# An Antibody Interface with a Bacterial DUF1971 Protein

The target was a bacterial DUF1971 domain-containing protein, possibly represented here by a single domain.

Target sequence: MISPVLPGNVQKYAETPMFTETSVPKKLLGLDDNKPGVWGRIVVIQGQLDYIIPGSPEQRYRLSPEQYGIIRPTELHRVELVGNVRFKVEFLKKGKGAEA

The binder was an antibody Fv, numbered sequentially along each chain.

Starting sequences: VH: QITLKESGPTLVKPTQTLTLTCSFSGFSLSTEGVGVGWIRQPPGKALEWLALIFWFDRSFHTTSLKTRLTISKDTSKNQVVLTMTNMDPVDTATYYCARLLWNPKEQRTYMDIWGQGTTVTVSS VL: ELVLTQPPSVSAAPGQKVTISCSGSSSKLAKLAVSWYQQLPGTAPKLLIYDNNKRPSGIPDRFSGSKSGTSATLGITGLQTGDEADYYCGTVDNDDFDAVFGGGTELTVL

Here is the predicted structure of the unmutated complex.
Amino acid sequence: MISPVLPGNVQKYAETPMFTETSVPKKLLGLDDNKPGVWGRIVVIQGQLDYIIPGSPEQRYRLSPEQYGIIRPTELHRVELVGNVRFKVEFLKKGKGAEA
Amino acid sequence: QITLKESGPTLVKPTQTLTLTCSFSGFSLSTEGVGVGWIRQPPGKALEWLALIFWFDRSFHTTSLKTRLTISKDTSKNQVVLTMTNMDPVDTATYYCARLLWNPKEQRTYMDIWGQGTTVTVSS
Amino acid sequence: ELVLTQPPSVSAAPGQKVTISCSGSSSKLAKLAVSWYQQLPGTAPKLLIYDNNKRPSGIPDRFSGSKSGTSATLGITGLQTGDEADYYCGTVDNDDFDAVFGGGTELTVL
Repeated sequence: MISPVLPGNVQKYAETPMFTETSVPKKLLGLDDNKPGVWGRIVVIQGQLDYIIPGSPEQRYRLSPEQYGIIRPTELHRVELVGNVRFKVEFLKKGKGAEA
Repeated sequence: QITLKESGPTLVKPTQTLTLTCSFSGFSLSTEGVGVGWIRQPPGKALEWLALIFWFDRSFHTTSLKTRLTISKDTSKNQVVLTMTNMDPVDTATYYCARLLWNPKEQRTYMDIWGQGTTVTVSS
Repeated sequence: ELVLTQPPSVSAAPGQKVTISCSGSSSKLAKLAVSWYQQLPGTAPKLLIYDNNKRPSGIPDRFSGSKSGTSATLGITGLQTGDEADYYCGTVDNDDFDAVFGGGTELTVL
């Protein structure tokens, strides 16, 4: 199990609304991926959810206020809620002047 | 004042790729709750939704055309681009872009401001 | 898959009232918000009613909307010849972001 980490040279440029188990659109929980160069950070404020990378075996990461999730560019993933939750997703990319 | 304007070719041959640009002013696609969508209307026919993209960089496509459609944005230029591959004469239509407003708490989404439309003819 | 069904045409004389129906094929519509769009001849659609019964700024109160169960209705009173247009109901399924429009209704003012 790898503990993913954001690159040091990315900056947030957008975020979703704060979602709950009743307000999050179902299609945002299903299989999806980010565009090349776009990172995601799943920030749980309250409760828990699972970040899932499909495969044999599938990789499953339990997220909580103490453990945010990292969505790598182009990584196919889905999300499962674990009861009541409040969370958002932040989107990050390389900032201006931060290129190597 | 909010405006949207579609631009791109008006004549395309079968099998070619159509690229349309929606240029807008009076709002930013970085604003929470805002999206831009594409809708088409074949001559004498009803409106058909194609795709949309939100401020948070997720996009959605009508299922029947999903493999043919790509939608992208350039927030700094106030532009949204639709690409549609493998054009066919049945795709002849007026293409509109429109601003969407979305409130996820109240589960409301609607298209409040529309562009004037651009007519695309697909013909040999 | 949700389908919205509208009558293909309606007509009435100037000054009269008309209603245009929009029927959903699925109980989903009971939980979704309906919008109405006016398309005057040769022009782009314009938002007329949103959230079932609300009017954007600049839309006169002779245009009204309602929804009951899986059916929505646009009402137009005091008909004017300038109201001749195609009228579309529409909705967005916020779980799937599928936008659906009705087939449209041609209003003639005789």

The site on the target included strand residues Tyr13 to Glu15 and Phe91, loop residues from Thr16 to Pro25, a helical segment from Lys26 to Leu28, and a polar loop around Asp32. All structures and effects on binding described here were predicted by computer, and none was measured. Each design carried one mutation and was compared with the template, the best design up to that point.

## Heavy-chain loops H3 and H1

Heavy W102M was predicted to be strongly deleterious. In the template, this CDR-H3 tryptophan lay against target Phe19 and Pro25, whereas with methionine the antibody could not be placed reliably. A flexible chain was probably a poor substitute for a broad indole face against these rings.

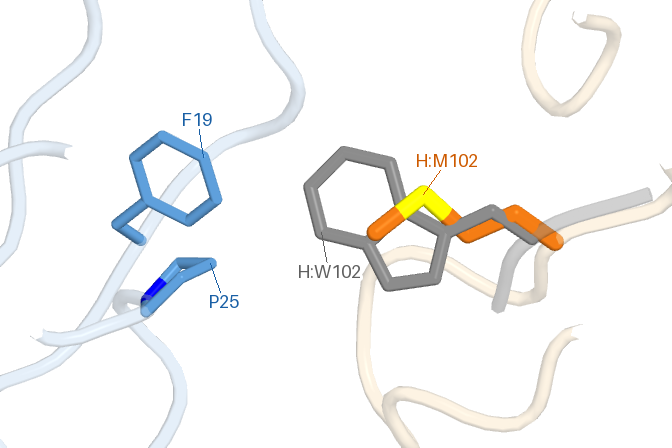
Heavy W102M, overlaid on the template's pose, is shown with the old side chain in gray, the new one in orange, and target Phe19 and Pro25 in blue. These views use one predicted model apiece and draw its polar contacts as dashes; some don't hold up in repeat predictions, and the text doesn't count them.

Heavy S30D was predicted to be neutral. Neither serine nor aspartate at this CDR-H1 position made a lasting contact with the target. Heavy Arg58 lost its packing against target Phe91 at no evident cost, and the template kept its serine.

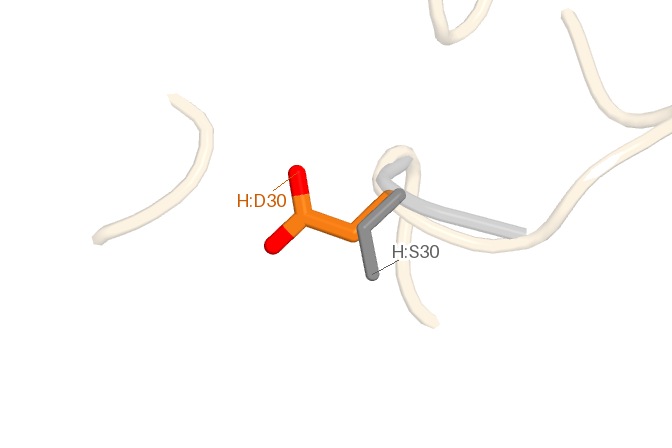
Heavy S30D is shown with no target residue close enough to draw.

With heavy P104G, the modelled interaction was essentially unchanged. Proline had rested against target Pro17, while glycine only grazed Pro17 and Ser23. The proline ring therefore seemed dispensable, although glycine offered no advantage and was not adopted.

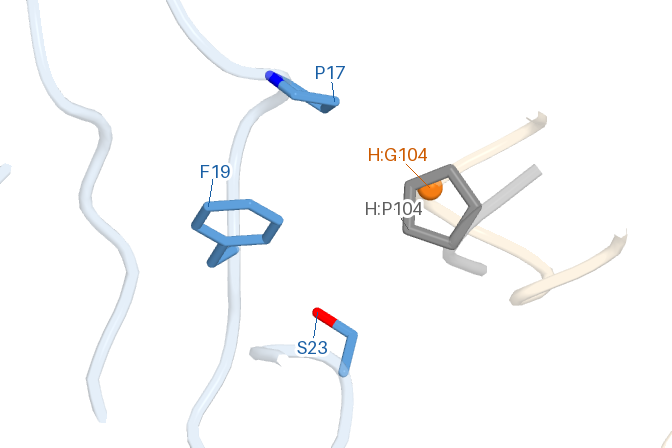
Heavy P104G is shown with target Pro17, Phe19 and Ser23.

## Loops L3 and H2 at the helix and strands

Light D95P was expected to reduce affinity sharply. The CDR-L3 aspartate had packed against target Lys26, hydrogen-bonded to its backbone, and formed a main-chain hydrogen bond with target Lys27. Proline made only a main-chain bond with Lys26. Because proline lacks an amide hydrogen and restricts backbone geometry, it probably could not reproduce this close polar fit.

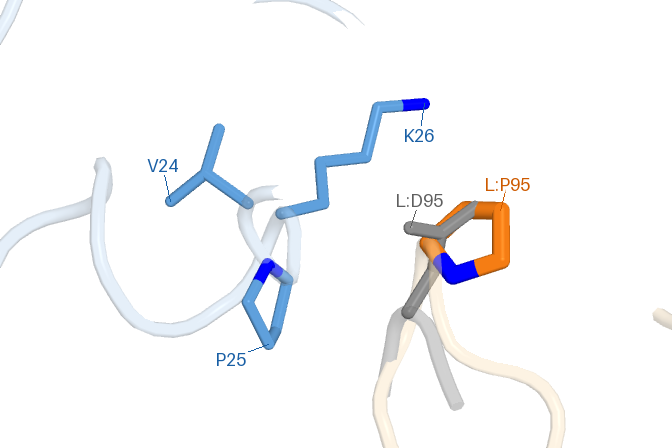
Light D95P is shown with target Val24, Pro25 and Lys26.

Heavy D57R made the modelled interaction much weaker. The CDR-H2 aspartate had packed against target Tyr13, hydrogen-bonded to it, and formed a salt bridge with target Lys35. The mutant gave no dependable binding arrangement. A long, positive side chain beside a lysine was a plausible cause, though size and charge could not be separated.

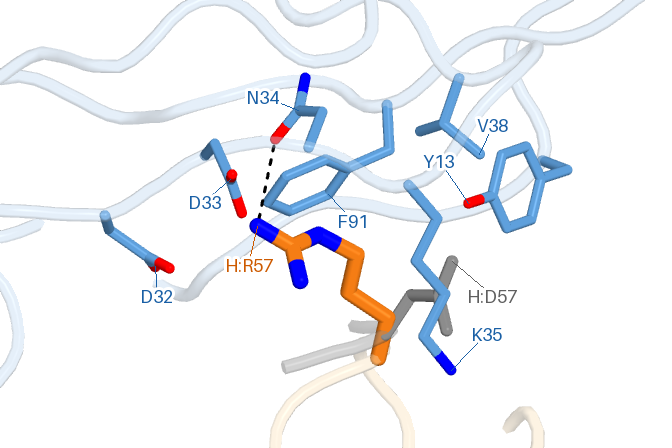
Heavy D57R is shown with nearby target residues, including Tyr13, Asp32, Lys35 and Phe91.

Light F97W was predicted to be deleterious. Both aromatic side chains lay against target Pro25, so the larger ring gained no new partner, and heavy Trp55 lost its packing against target Thr16. The extra bulk may have shifted the way the antibody sat.

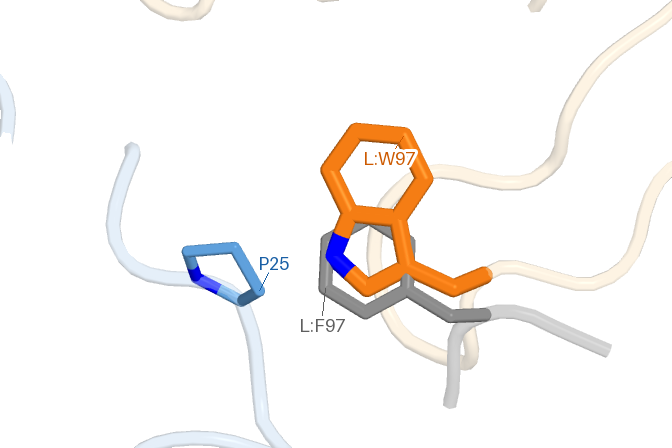
Light F97W is shown with target Pro25.

Light D96E left the expected affinity about the same and was not retained. A backbone hydrogen bond to target Lys27 gave way to glancing contact with Lys26 and Lys27. That bond may have contributed little, or the conserved negative charge may have sufficed near these lysines.

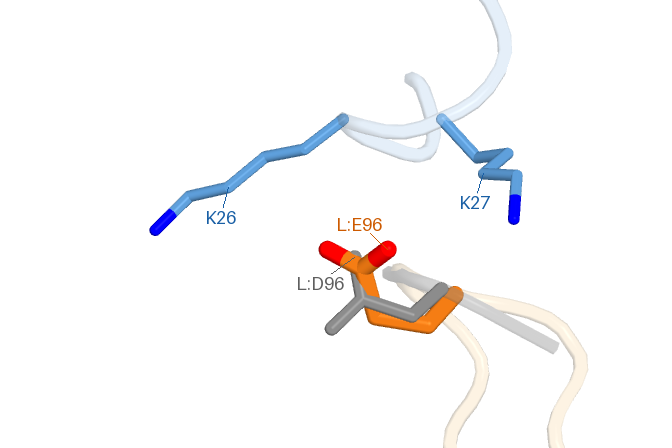
Light D96E is shown with target Lys26 and Lys27.

## Loops H2 and H3 along target Tyr13 to Pro17

Heavy D57Y was predicted to be highly deleterious. The new ring still packed against target Tyr13, but the hydrogen bond to it and the salt bridge to target Lys35 disappeared. Heavy Arg58 also lost its packing against target Phe91. Aromatic contact apparently could not replace the polar interactions of aspartate.

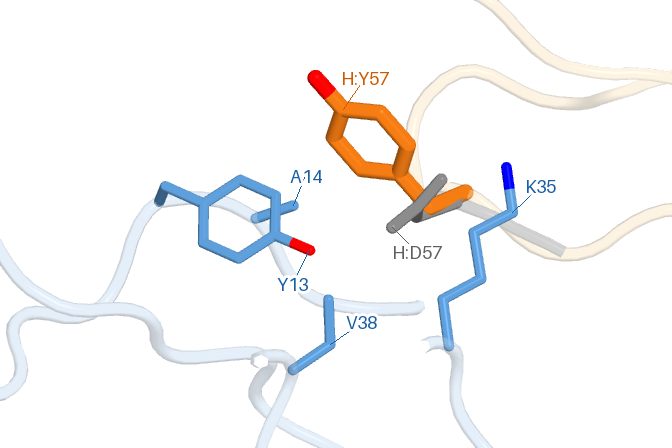
Heavy D57Y is shown with target Tyr13, Ala14, Lys35 and Val38.

Heavy D57S was expected to reduce affinity. Serine only brushed target Tyr13, preserving neither the hydrogen bond nor the salt bridge. The penalty was smaller than with arginine or tyrosine, suggesting that a small polar residue fitted the space but could not do the work of the carboxylate.

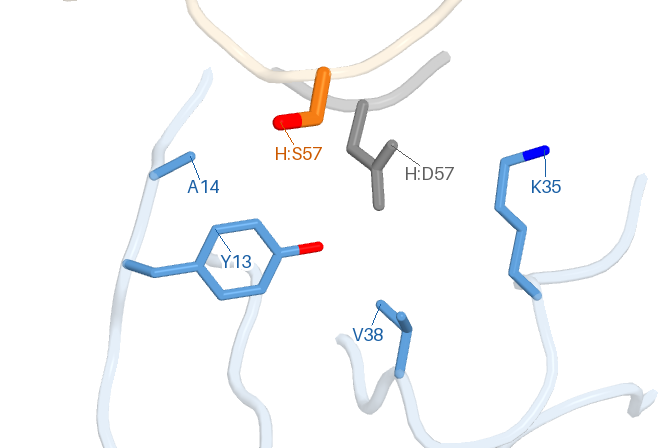
Heavy D57S is shown with target Tyr13, Ala14, Lys35 and Val38.

For heavy P104M, the predicted effect was neutral. Methionine maintained the contact with target Pro17 and extended to Phe19 and Ser23. Elsewhere, light Asp96 gained packing against target Lys27, while heavy Trp55 lost it against target Thr16. Wider contact thus brought no net gain, and the template stood.

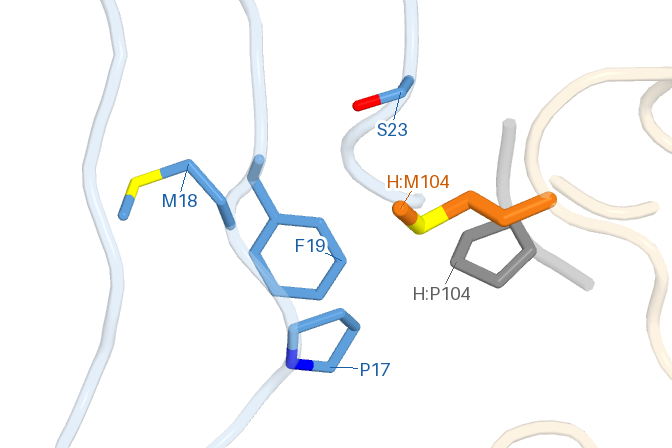
Heavy P104M is shown with target Pro17, Met18, Phe19 and Ser23.

With heavy D57I, the modelled interaction became far weaker. Isoleucine gave up the contacts with target Tyr13 and Lys35 and leaned on target Phe91, against which heavy Arg58 no longer packed. Heavy Pro104 reached target Phe19, and heavy Gln107 hydrogen-bonded to the backbone of target Thr22, but these gains did not compensate. Taken together, the substitutions at heavy position 57 suggested a preference for a short, acidic side chain.

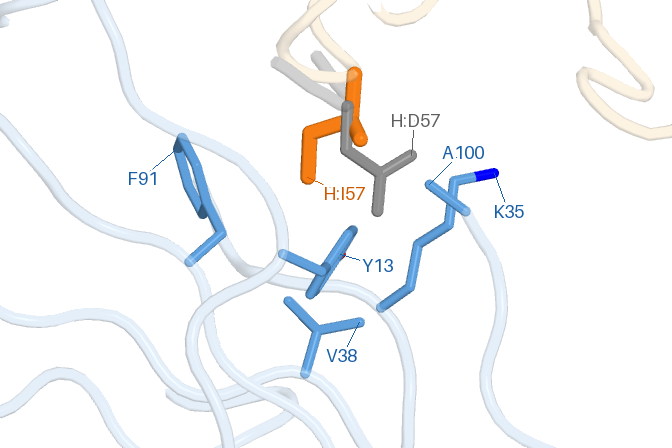
Heavy D57I is shown with nearby target residues, including Tyr13, Lys35, Val38 and Phe91.

Heavy F56Y was expected to reduce affinity. Phenylalanine had nestled among target Thr16, Leu28 and Phe91, and tyrosine lost the Leu28 contact. Its heavy-chain neighbours were also affected: Asp57 lost its hydrogen bond to target Tyr13, Arg58 its packing against target Phe91, and Phe60 its packing against target Leu28. Accommodating a hydroxyl in this largely nonpolar patch probably disturbed the loop.

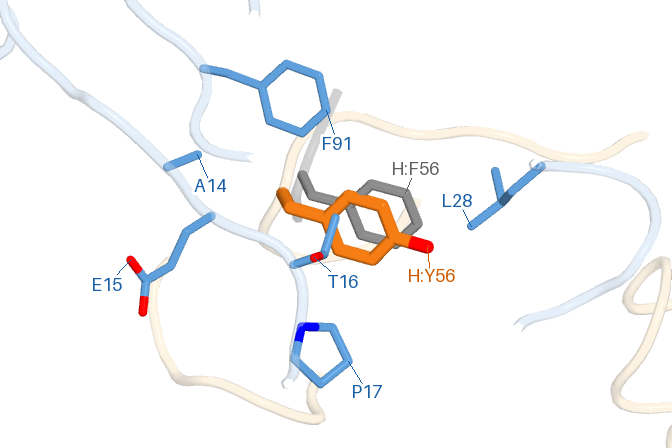
Heavy F56Y is shown with nearby target residues, including Thr16, Leu28 and Phe91.

Heavy P104A was predicted to be beneficial, and this design became the template. Alanine preserved the packing against target Pro17. In addition, heavy Gln107 hydrogen-bonded to the backbone of target Thr22, and light Asp96 settled against target Lys27.

A methyl group may have relieved the constraint of proline without the looseness of glycine or the bulk of methionine. The added contacts were unlikely to be the whole explanation, since each had also appeared in designs that did not improve.

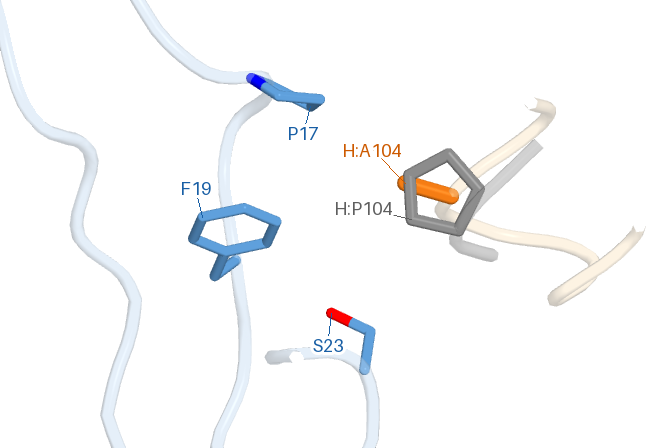
Heavy P104A is shown with target Pro17, Phe19 and Ser23.

## Loops H2 and L3 around the target's loops

Heavy R58N, made on the template carrying heavy Ala104, weakened the modelled interaction. Arginine had formed a salt bridge with target Asp32, hydrogen-bonded to Asn34 and packed against Phe91. Asparagine made only marginal contact with target Leu28, Asp32 and Phe91. It presumably lacked both the reach and the positive charge suited to this acidic loop.

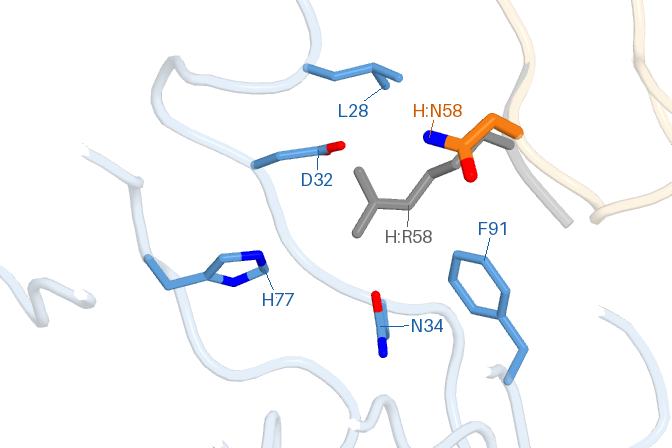
Heavy R58N is shown with target Leu28, Asp32, Asn34, His77 and Phe91.

Light N94R was expected to reduce affinity greatly. Asparagine had scarcely met target Pro25, and arginine merely skimmed the stretch from Thr22 to Pro25. Light Asp96 lost its packing against target Lys27, while heavy Asp57 regained the salt bridge to target Lys35 that the current template lacked. These modest changes did not explain so large a penalty.

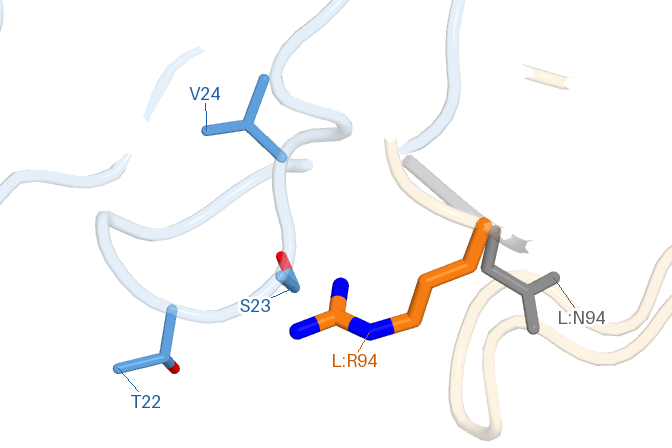
Light N94R is shown with target Thr22, Ser23 and Val24.

Heavy W55A was predicted to be severely deleterious. Tryptophan had covered target Thr16 and Pro17 and hydrogen-bonded to the backbone of Glu15. With alanine, the position of the antibody became uncertain. An indole combines a flat packing surface with a hydrogen-bond donor, and losing both probably removed an anchor.

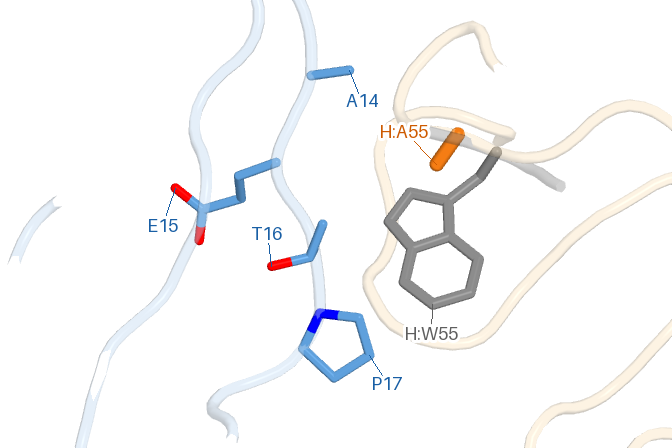
Heavy W55A is shown with target Ala14, Glu15, Thr16 and Pro17.

Light A99T was expected to enhance affinity and was taken into the template. Neither alanine nor threonine touched the target consistently, so direct contacts did not account for the gain. The β-branched side chain might have steadied CDR-L3, but this remained conjecture.

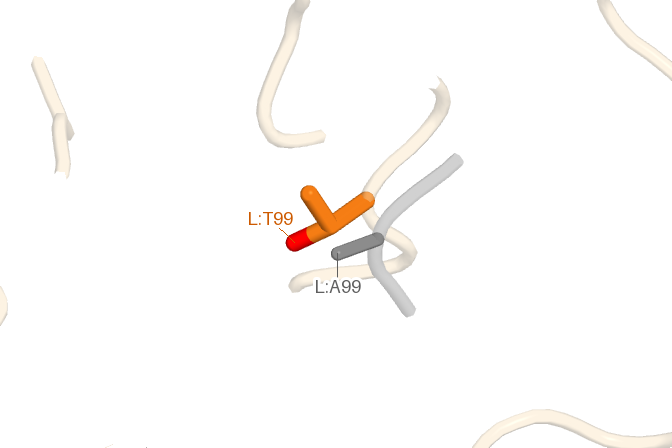
Light A99T is shown with no target residue close enough to draw.

## The interface as a whole

The best design combined heavy P104A with light A99T. Its modelled interaction was much stronger than that of the starting antibody, and its interface was predicted with confidence.

Final sequences: VH: QITLKESGPTLVKPTQTLTLTCSFSGFSLSTEGVGVGWIRQPPGKALEWLALIFWFDRSFHTTSLKTRLTISKDTSKNQVVLTMTNMDPVDTATYYCARLLWNAKEQRTYMDIWGQGTTVTVSS VL: ELVLTQPPSVSAAPGQKVTISCSGSSSKLAKLAVSWYQQLPGTAPKLLIYDNNKRPSGIPDRFSGSKSGTSATLGITGLQTGDEADYYCGTVDNDDFDTVFGGGTELTVL

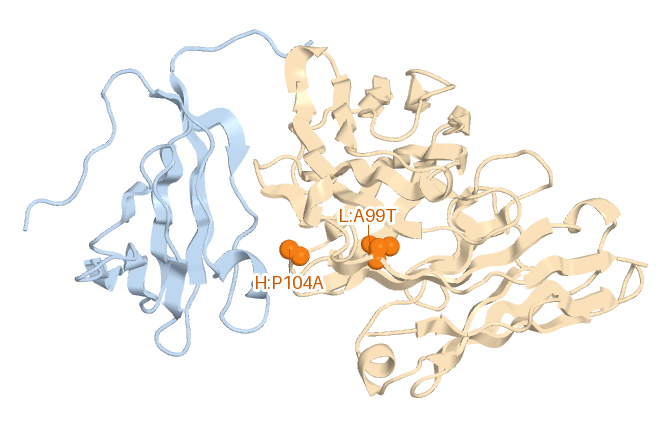
The final complex is shown with the target in pale blue, the antibody in pale orange, and the side chains from heavy P104A and light A99T as orange spheres.

The predictions favored a binder that laid aromatic side chains over the target's nonpolar surface. Heavy Trp55 covered target Thr16 and Pro17, and heavy Trp102 spanned target Pro17, Phe19 and Pro25. Phenylalanine was preferred to tyrosine at heavy position 56, beside target Leu28 and Phe91, and to tryptophan at light position 97, beside target Pro25.

Around these rings, the predictions favored closely matched polar residues: a short acid at heavy position 57 for target Tyr13, a long basic side chain at heavy position 58 for target Asp32 and Asn34, and aspartate at light position 95 for the backbone of target Lys26 and Lys27. The predicted gains came from small residues outside this core, alanine at heavy position 104 and threonine at light position 99.

By the same predictions, the changes to avoid were trading either anchoring tryptophan for a smaller side chain, enlarging those phenylalanines, replacing the charged pair at heavy positions 57 and 58, and introducing proline at light position 95 or arginine at light position 94.